Client: The target is a peptidyl-prolyl cis-trans isomerase: MSSVVKMGDTVKLHYKAKAADLIIFDSSSQMDPLVFTVGDGQILPAFENALIGMKAGDKKIINLQSEEAFGPYIEELITTVDKSELPPSLEIEKEQQLQIQQPDGQILLVKVVDITDKDITFDANHPLAGKDIEFDIHLLAIV

The starting antibody Fv, numbered sequentially along each chain, is: VH: QVQLQQSGPGLVKPSGTLSLTCAVSGASISGNYFWSWVRQSPGRGLEWIGGILGSGNTLYSPSLKSRVTMSVDQPKNQFSLHLTSVTAADTAVYYCARLYYFNVYWGQGTLVTVSS VL: DIQLTQSPSSLSVSVGDRVTITCRASQALMLLTAWYQQKPGKAPKLLLYAASYLQSGVPSRFSGSGSGTDFTLTISSLQPEDFATYYCQHGYYRWFFGGGTKVEIK

Predicted structure:
């Protein structure tokens, strides 16, 4: 019986996803299992690939590195500026999100990640950039 | 800054081929990106057509797969859409887009009218 | 194939109103849902991705929630620049779109 997941199969599953030990999704609390076709482009490629060879009923824990999930942390998106370059009336707190107009007129959303007596450090990375995601997968069926 | 600039004819005869090109600046076409096409018509809304990796691997919408091809031109840093055997139902605004993880950049859009 | 049904198809609302738009999938989805705003003559603008994550440059009055088959976009206090058509979208490489919700001034 070749009842293992192959490219092109439709599968039913539940999963739990964690980043930095925080659960960011748990489909087992849902009424219905998730259903999709492997290789159809609907979900993350690395998640699909990890299903290949699983049997119905199998449980598997996988770790997707950031390059396989939400993307790498980009050091060039971290900028430190002198406080004198900011409006004096601006209230700034660590972890605050701000909008900064770039020289070309585009608006950039940043997070304040450090404040010293002299400098402020901003981070324009996605919140999950650079984070590995653990998936706890329960394959229910190959349809 | 990543910018996608579309070009191509805005009028195509029925049964002809719709051909559009998207020129990329601010990123390499061969980078780890998915280069896609989406169209929008009155009443049908947004419809994904397909996409291509810098490596040349393609993924097409099942409803259009028999009529669509896409290609990458690495020297020109461009990617292209060809849709054959067009009818009035293919009249739409066509957008190119770049996917990098969950970040999406859009071209300006090109209205293509299919009319004799 | 996945079908995304948005409701309502249109809203007539006032500045300051709380706006809620829903997107229902024909089957349970992995957490790869996005919301787009589109104004006439412009390309769609990404507001939220992965159900609830706010895109850079998008005001915090926009929020998203949901899982499984039901997803929502909420605008906590509508501003004049928010009158537009909103689309839900699902998928990573292959994209599925809702039919749209037009938010109009009352």
């Amino acid at each position: 019986m070749s009842s293992v997941v192959k490219m092109g199969d439709t599968v039913k599953l539940h999963y739990k996803a964690k980043a930095a030990d925080l659960i960011i999704f748990d489909s087992s609390s849902q009424m219905d299992p998730l259903v999709f076709t492997v290789g159809d482009g609907q979900i993350l490629p690395a998640f699909e690939n990890a299903l290949i060879g699983m049997k119905a009923g199998d449980k598997k824990i996988i770790n997707l590195q950031s390059e396989e999930a939400f993307g790498p942390y980009i050091e060039e998106l971290i900028t430190t500026v002198d406080k004198s370059e900011l409006p004096p009336s601006l209230e700034i707190e660590k972890e605050q999100q701000l909008q900064i107009q770039q020289p070309d007129g585009q608006i950039l959303l940043v997070k304040v990640v450090d404040i010293t007596d002299k400098d402020i450090t901003f981070d324009a990375n996605h919140p999950l950039a650079g984070k590995d995601i653990e998936f706890d997968i329960h394959l229910l069926a190959i349809v | 800054q990543v910018q996608l600039q579309q070009s191509g004819p805005g009028l195509v005869k029925p049964s002809g081929t719709l051909s559009l090109t998207c020129a990329v600046s601010g990123a390499s076409i061969s980078g780890n990106y998915f280069w896609s096409w989406v169209r929008q018509s009155p009443g049908r809304g947004l419809e994904w057509i397909g996409g291509i990796l810098g490596s040349g691997n393609t993924l097409y919408s099942p409803s259009l797969k028999s009529r669509v091809t896409m290609s990458v031109d690495q020297p020109k840093n461009q990617f292209s859409l060809h849709l054959t055997s067009v009818t009035a139902a293919d009249t739409a605004v066509y957008y190119c887009a770049r996917l990098y993880y969950f970040n999406v950049y859009w071209g300006q859009g090109t209205l293509v009218t299919v009319s004799s | 194939d996945i079908q995304l049904t948005q409701s309502p198809s249109s809203l007539s609302v006032s500045v300051g109103d709380r706006v809620t738009i829903t997107c229902r999938a024909s089957q349970a989805l992995m957490l790869l849902t996005a919301w787009y705003q589109q104004k006439p003559g412009k390309a769609p603008k990404l507001l939220l991705y992965a159900a609830s994550y706010l895109q850079s440059g998008v005001p915090s009055r926009f929020s998203g929630s949901g899982s499984g088959t039901d997803f929502t976009l909420t605008i906590s206090s509508l501003q004049p620049e928010d009158f537009a058509t909103y689309y839900c979208q699902h998928g990573y490489y292959r994209w599925f779109f809702g039919g749209g919700t037009k938010v109009e001034i009352k």

Consultant: All structures and effects discussed here are computed predictions, untested by experiment.

Client: What does light-chain L32I do?

Consultant: Predicted affinity increases, making this variant the incumbent. Leucine touches target I43, while isoleucine also reaches L44, so its branching may fit this hydrophobic patch better. The pose shifts too, and light-chain Q27 and Y49 lose hydrogen bonds, so the cause may not be purely local.

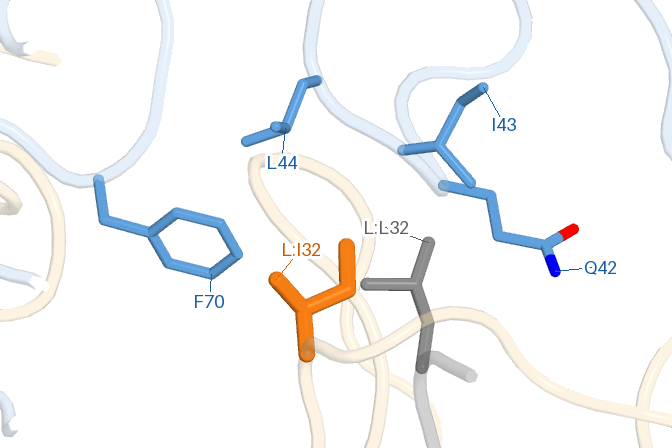
Light-chain L32I, with the old side chain gray, the new one orange, and target Q42, I43, L44 and F70 blue. These views use one predicted model apiece and draw its polar contacts as dashes; a bond that most other predictions lack is treated as absent in the text.

Client: How about adding heavy-chain Y101H with light-chain M30R, Q55H and R94N?

Consultant: That brings a large predicted loss, with no reliable pose. In the incumbent, light-chain M30 nestles among target Y15, L34, I43, F47 and F135. Burying arginine's charge there is probably costly, though the four mutations cannot be separated.

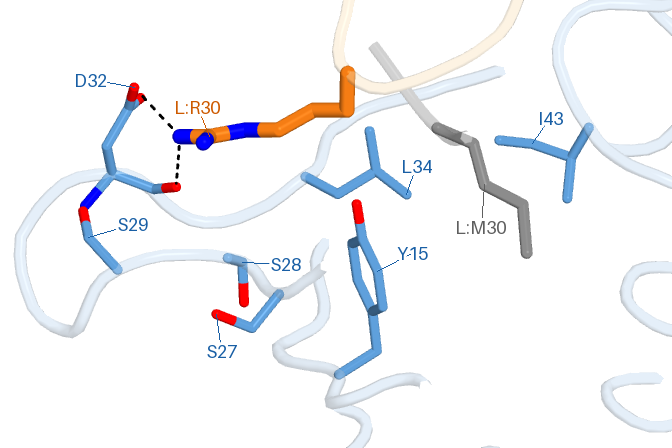
Light-chain M30R near target Y15, D32, L34 and I43.

Client: And heavy-chain Y33S alone?

Consultant: Predicted affinity is essentially unchanged, so tyrosine stays. Neither residue at this CDR-H1 position contacts the target consistently, which may explain the indifference despite some contact changes elsewhere.

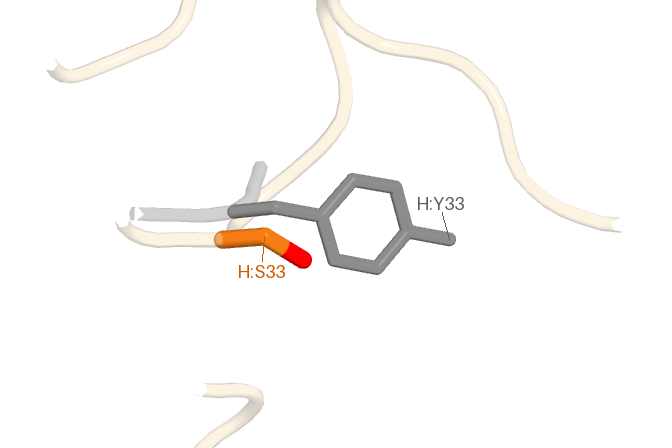
Heavy-chain Y33S, with no target residue close enough to draw.

Client: What about heavy-chain L59I and Y100K with light-chain L29M and Y93T?

Consultant: They are predicted to weaken binding greatly. In the incumbent, heavy-chain L59 and Y100 touch target D40 and I74 respectively, and light-chain Y93 rests against target G41 and P45. Removing two aromatic rings may cost packing, but there is no dependable pose to check.

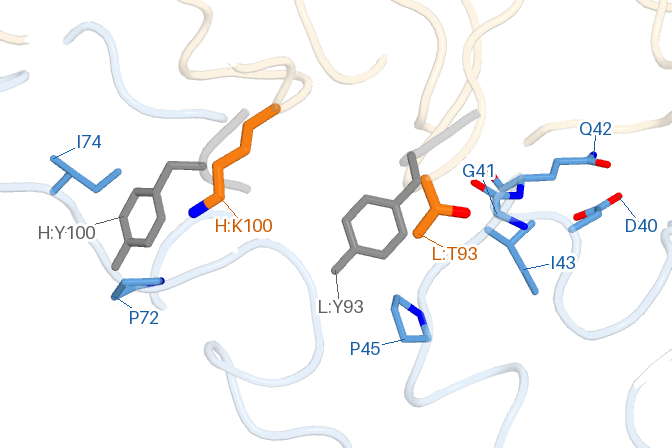
Light-chain Y93T and heavy-chain Y100K overlaid on the incumbent's pose, near target G41, P45 and I74.

Client: What happens with light-chain Y53V?

Consultant: Predicted affinity decreases sharply. This CDR-L2 tyrosine lies against target I24, whereas valine makes no lasting contact, perhaps because it is too short. The pose also shifts and light-chain L31 loses target F70, so the damage may extend beyond one side chain.

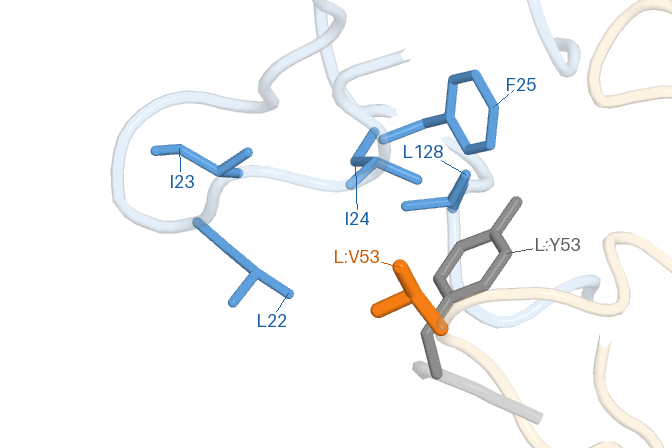
Light-chain Y53V near target I24, F25 and L128.

Client: Suppose we combine heavy-chain F102E with light-chain L31V, S56T and G91N?

Consultant: The predicted loss is large, and the variant's placement is uncertain. Heavy-chain F102 and light-chain L31 both meet target F70 in the incumbent. Charging one and shortening the other plausibly spoils that nonpolar packing, though neither change is isolated.

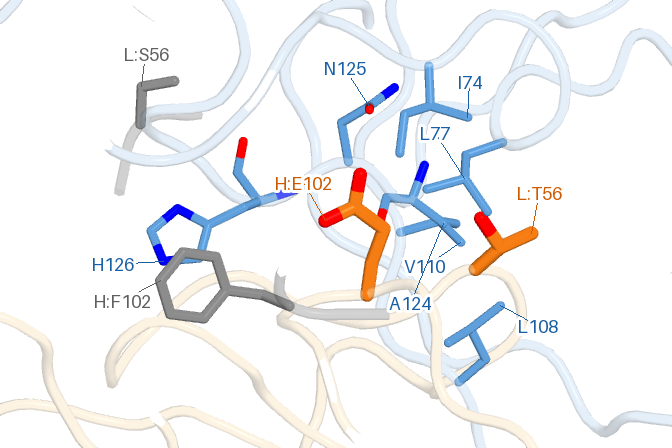
Heavy-chain F102E and light-chain S56T overlaid on the incumbent's pose, near target I74, L108 and H126.

Client: How does heavy-chain Y101D fare with light-chain L29R, M30I and S56E?

Consultant: Predicted affinity decreases steeply. In CDR-H3, heavy-chain Y101 lies along target F70, G71 and P72 and hydrogen-bonds to the E67 backbone. Aspartate lacks that reach and surface, and branching at light-chain 30 might also hurt. The new contacts are unresolved.

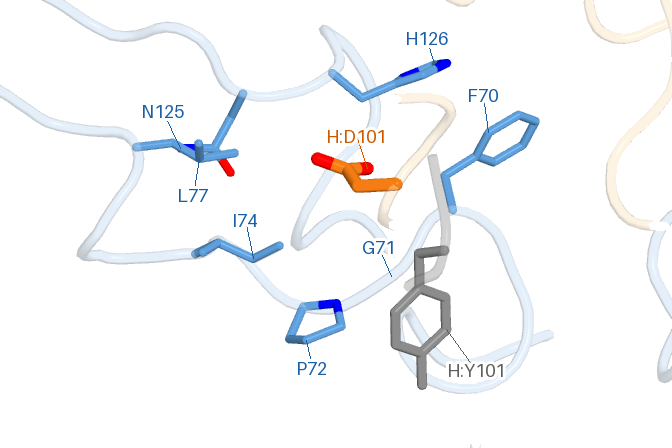
Heavy-chain Y101D overlaid on the incumbent's pose, near target F70, G71 and P72.

Client: And heavy-chain Y101Q and F102L with light-chain R94N and F96Q?

Consultant: This set is predicted to weaken binding severely, and no trustworthy pose emerges. It removes both heavy-chain rings that meet target F70, plus the light-chain ring against target Q42. Lost aromatic packing is a reasonable explanation, without a single identifiable culprit.

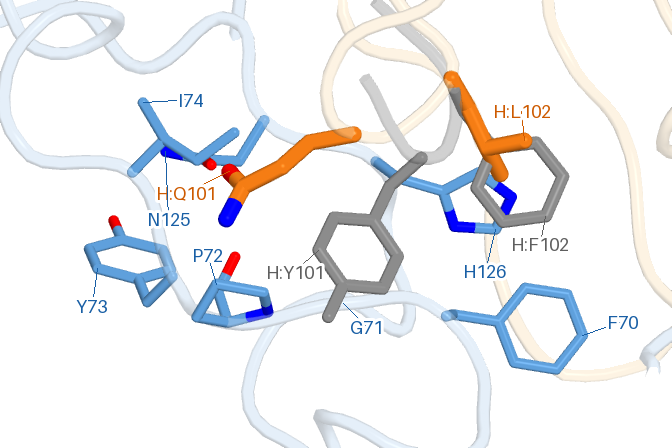
Heavy-chain Y101Q and F102L overlaid on the incumbent's pose, near target F70, P72 and H126.

Client: What do light-chain L29M, M30N, Y93N and R94K give?

Consultant: A large predicted loss, with no settled pose. Light-chain Y93 and R94 bond to target G41 backbone to backbone, which other residues could in principle preserve. I would sooner suspect the short, polar asparagine in the hydrophobic pocket around light-chain 30.

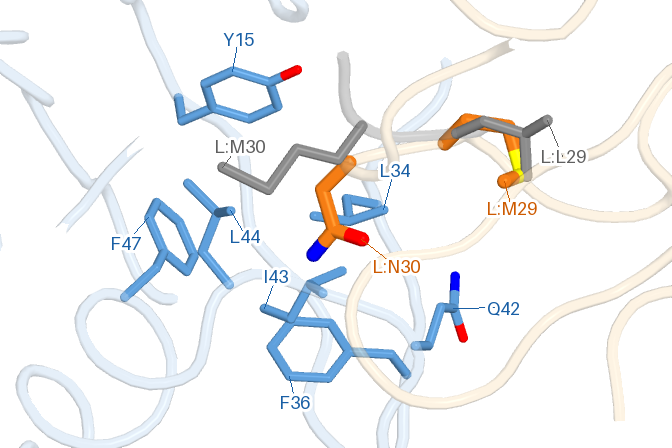
Light-chain M30N and L29M overlaid on the incumbent's pose, near target Y15, L34, I43 and F47.

Client: What about heavy-chain N103D with light-chain L31F, A51G and Y93R?

Consultant: That is a predicted gain, and all four join light-chain L32I in the incumbent. Light-chain F31 keeps leucine's contacts with target F25 and F70, adds D26 and F135, and hydrogen-bonds to D26 through its own backbone. A ring may fill this aromatic site better.

Light-chain R93 loses tyrosine's packing but retains the backbone bond to target G41. Heavy-chain D103 and light-chain G51 make no persistent contacts. The pose shifts as well, so the credit belongs to the set.

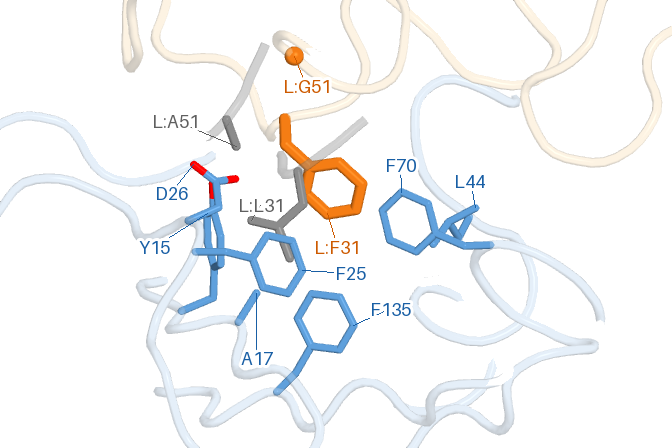
Light-chain L31F and A51G near target F25, D26, F70 and F135.

Client: From there, what follows from light-chain M30V, F31M, S56M and G91N?

Consultant: Predicted affinity decreases greatly, and the pose is unreliable. Light-chain M30 and F31, neighbours in CDR-L1, both touch target F135 in the incumbent. Their replacements are still hydrophobic, hinting that shape matters, although the other mutations may contribute.

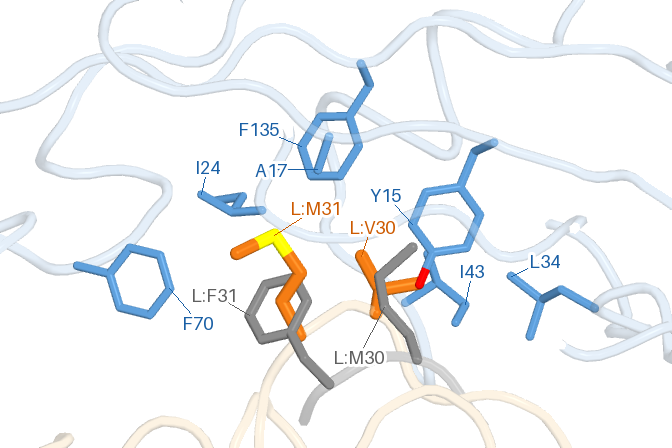
Light-chain F31M and M30V near target Y15, I43, F70 and F135.

Client: And light-chain M30V by itself?

Consultant: It alone produces a large predicted loss, leaving no credible pose. Methionine reaches target Y15, I43, F47 and F135, and short, branched valine probably cannot follow its flexible path. This mutation could account for the previous result, though that does not show its companions are harmless.

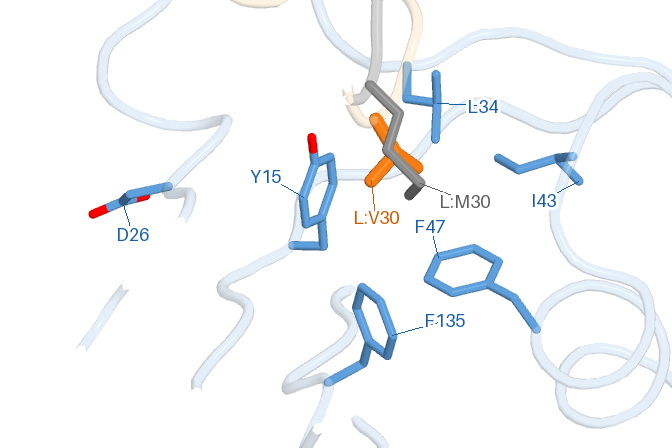
Light-chain M30V near target Y15, I43, F47 and F135.

Client: How about heavy-chain L59Y with light-chain F31Y, R93H and R94N?

Consultant: Binding is predicted to weaken substantially. Light-chain F31Y brings a hydroxyl into a largely aromatic site, while R94N removes a positive charge beside target D40, which heavy-chain L59 also touches. Any of these changes might matter, but the variant's contacts are too uncertain to tell.

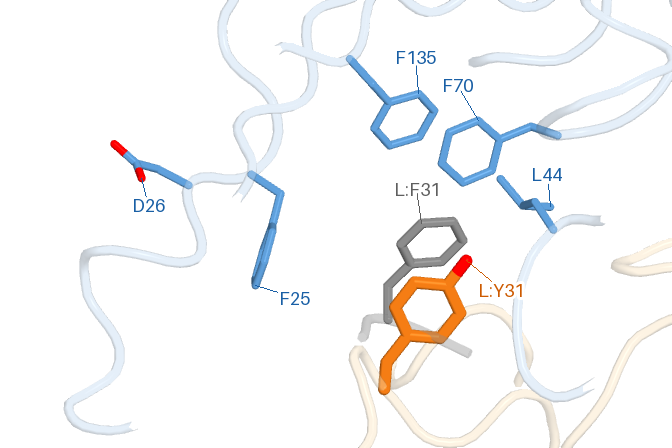
Light-chain F31Y near target F25, D26, F70 and F135.

Client: What of heavy-chain G31S with light-chain M30Q, I32Y and Y53I?

Consultant: The result is a large predicted loss, without a well-defined pose. On the light chain, glutamine puts polarity in methionine's pocket, tyrosine may crowd target I43, and isoleucine replaces a ring that now rests on target H126, P127 and L128. Heavy-chain G31 has no stable contact to lose.

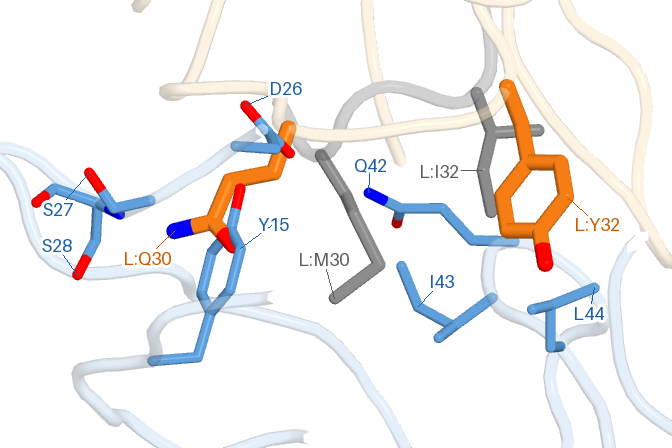
Light-chain M30Q and I32Y overlaid on the incumbent's pose, near target Y15, Q42, I43 and L44.

Client: Which design comes out best overall?

Consultant: The one carrying heavy-chain N103D and light-chain L31F, L32I, A51G and Y93R, a large predicted gain over the start: VH: QVQLQQSGPGLVKPSGTLSLTCAVSGASISGNYFWSWVRQSPGRGLEWIGGILGSGNTLYSPSLKSRVTMSVDQPKNQFSLHLTSVTAADTAVYYCARLYYFDVYWGQGTLVTVSS VL: DIQLTQSPSSLSVSVGDRVTITCRASQALMFITAWYQQKPGKAPKLLLYAGSYLQSGVPSRFSGSGSGTDFTLTISSLQPEDFATYYCQHGYRRWFFGGGTKVEIK

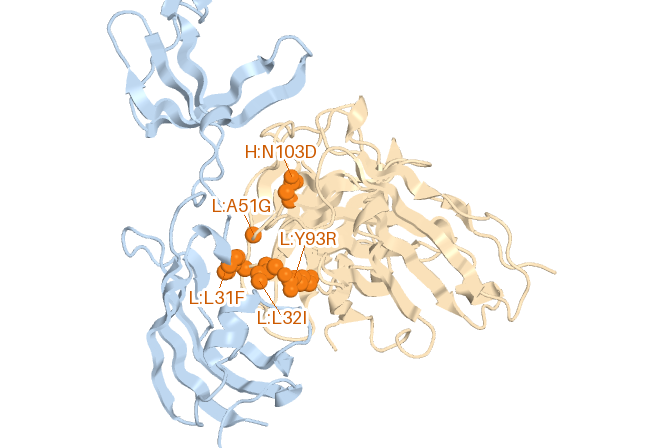
The whole final complex, with the target pale blue, the binder pale orange and side chains that differ from the start as orange spheres.

Client: So what does this target want from a binder?

Consultant: The predictions favor a closely fitted hydrophobic CDR-L1: flexible methionine at light-chain 30, phenylalanine at 31 among the target's aromatic rings, and isoleucine at 32 against target I43. They also favor tyrosine at light-chain 53. Single mutations support the choices at 30, 32 and 53, while the case for 31 rests on combinations.

Around that core, they favor keeping aromatic heavy-chain Y101 and F102 against target F70, although neither is varied alone. Light-chain 92 to 94 hold target G41 and Q42 through backbone bonds, with either tyrosine or arginine accommodated at 93. The changes to avoid are shortening light-chain 30 or 53 to valine and, less certainly, putting polar or charged groups in the hydrophobic pocket or stripping the rings around target F70.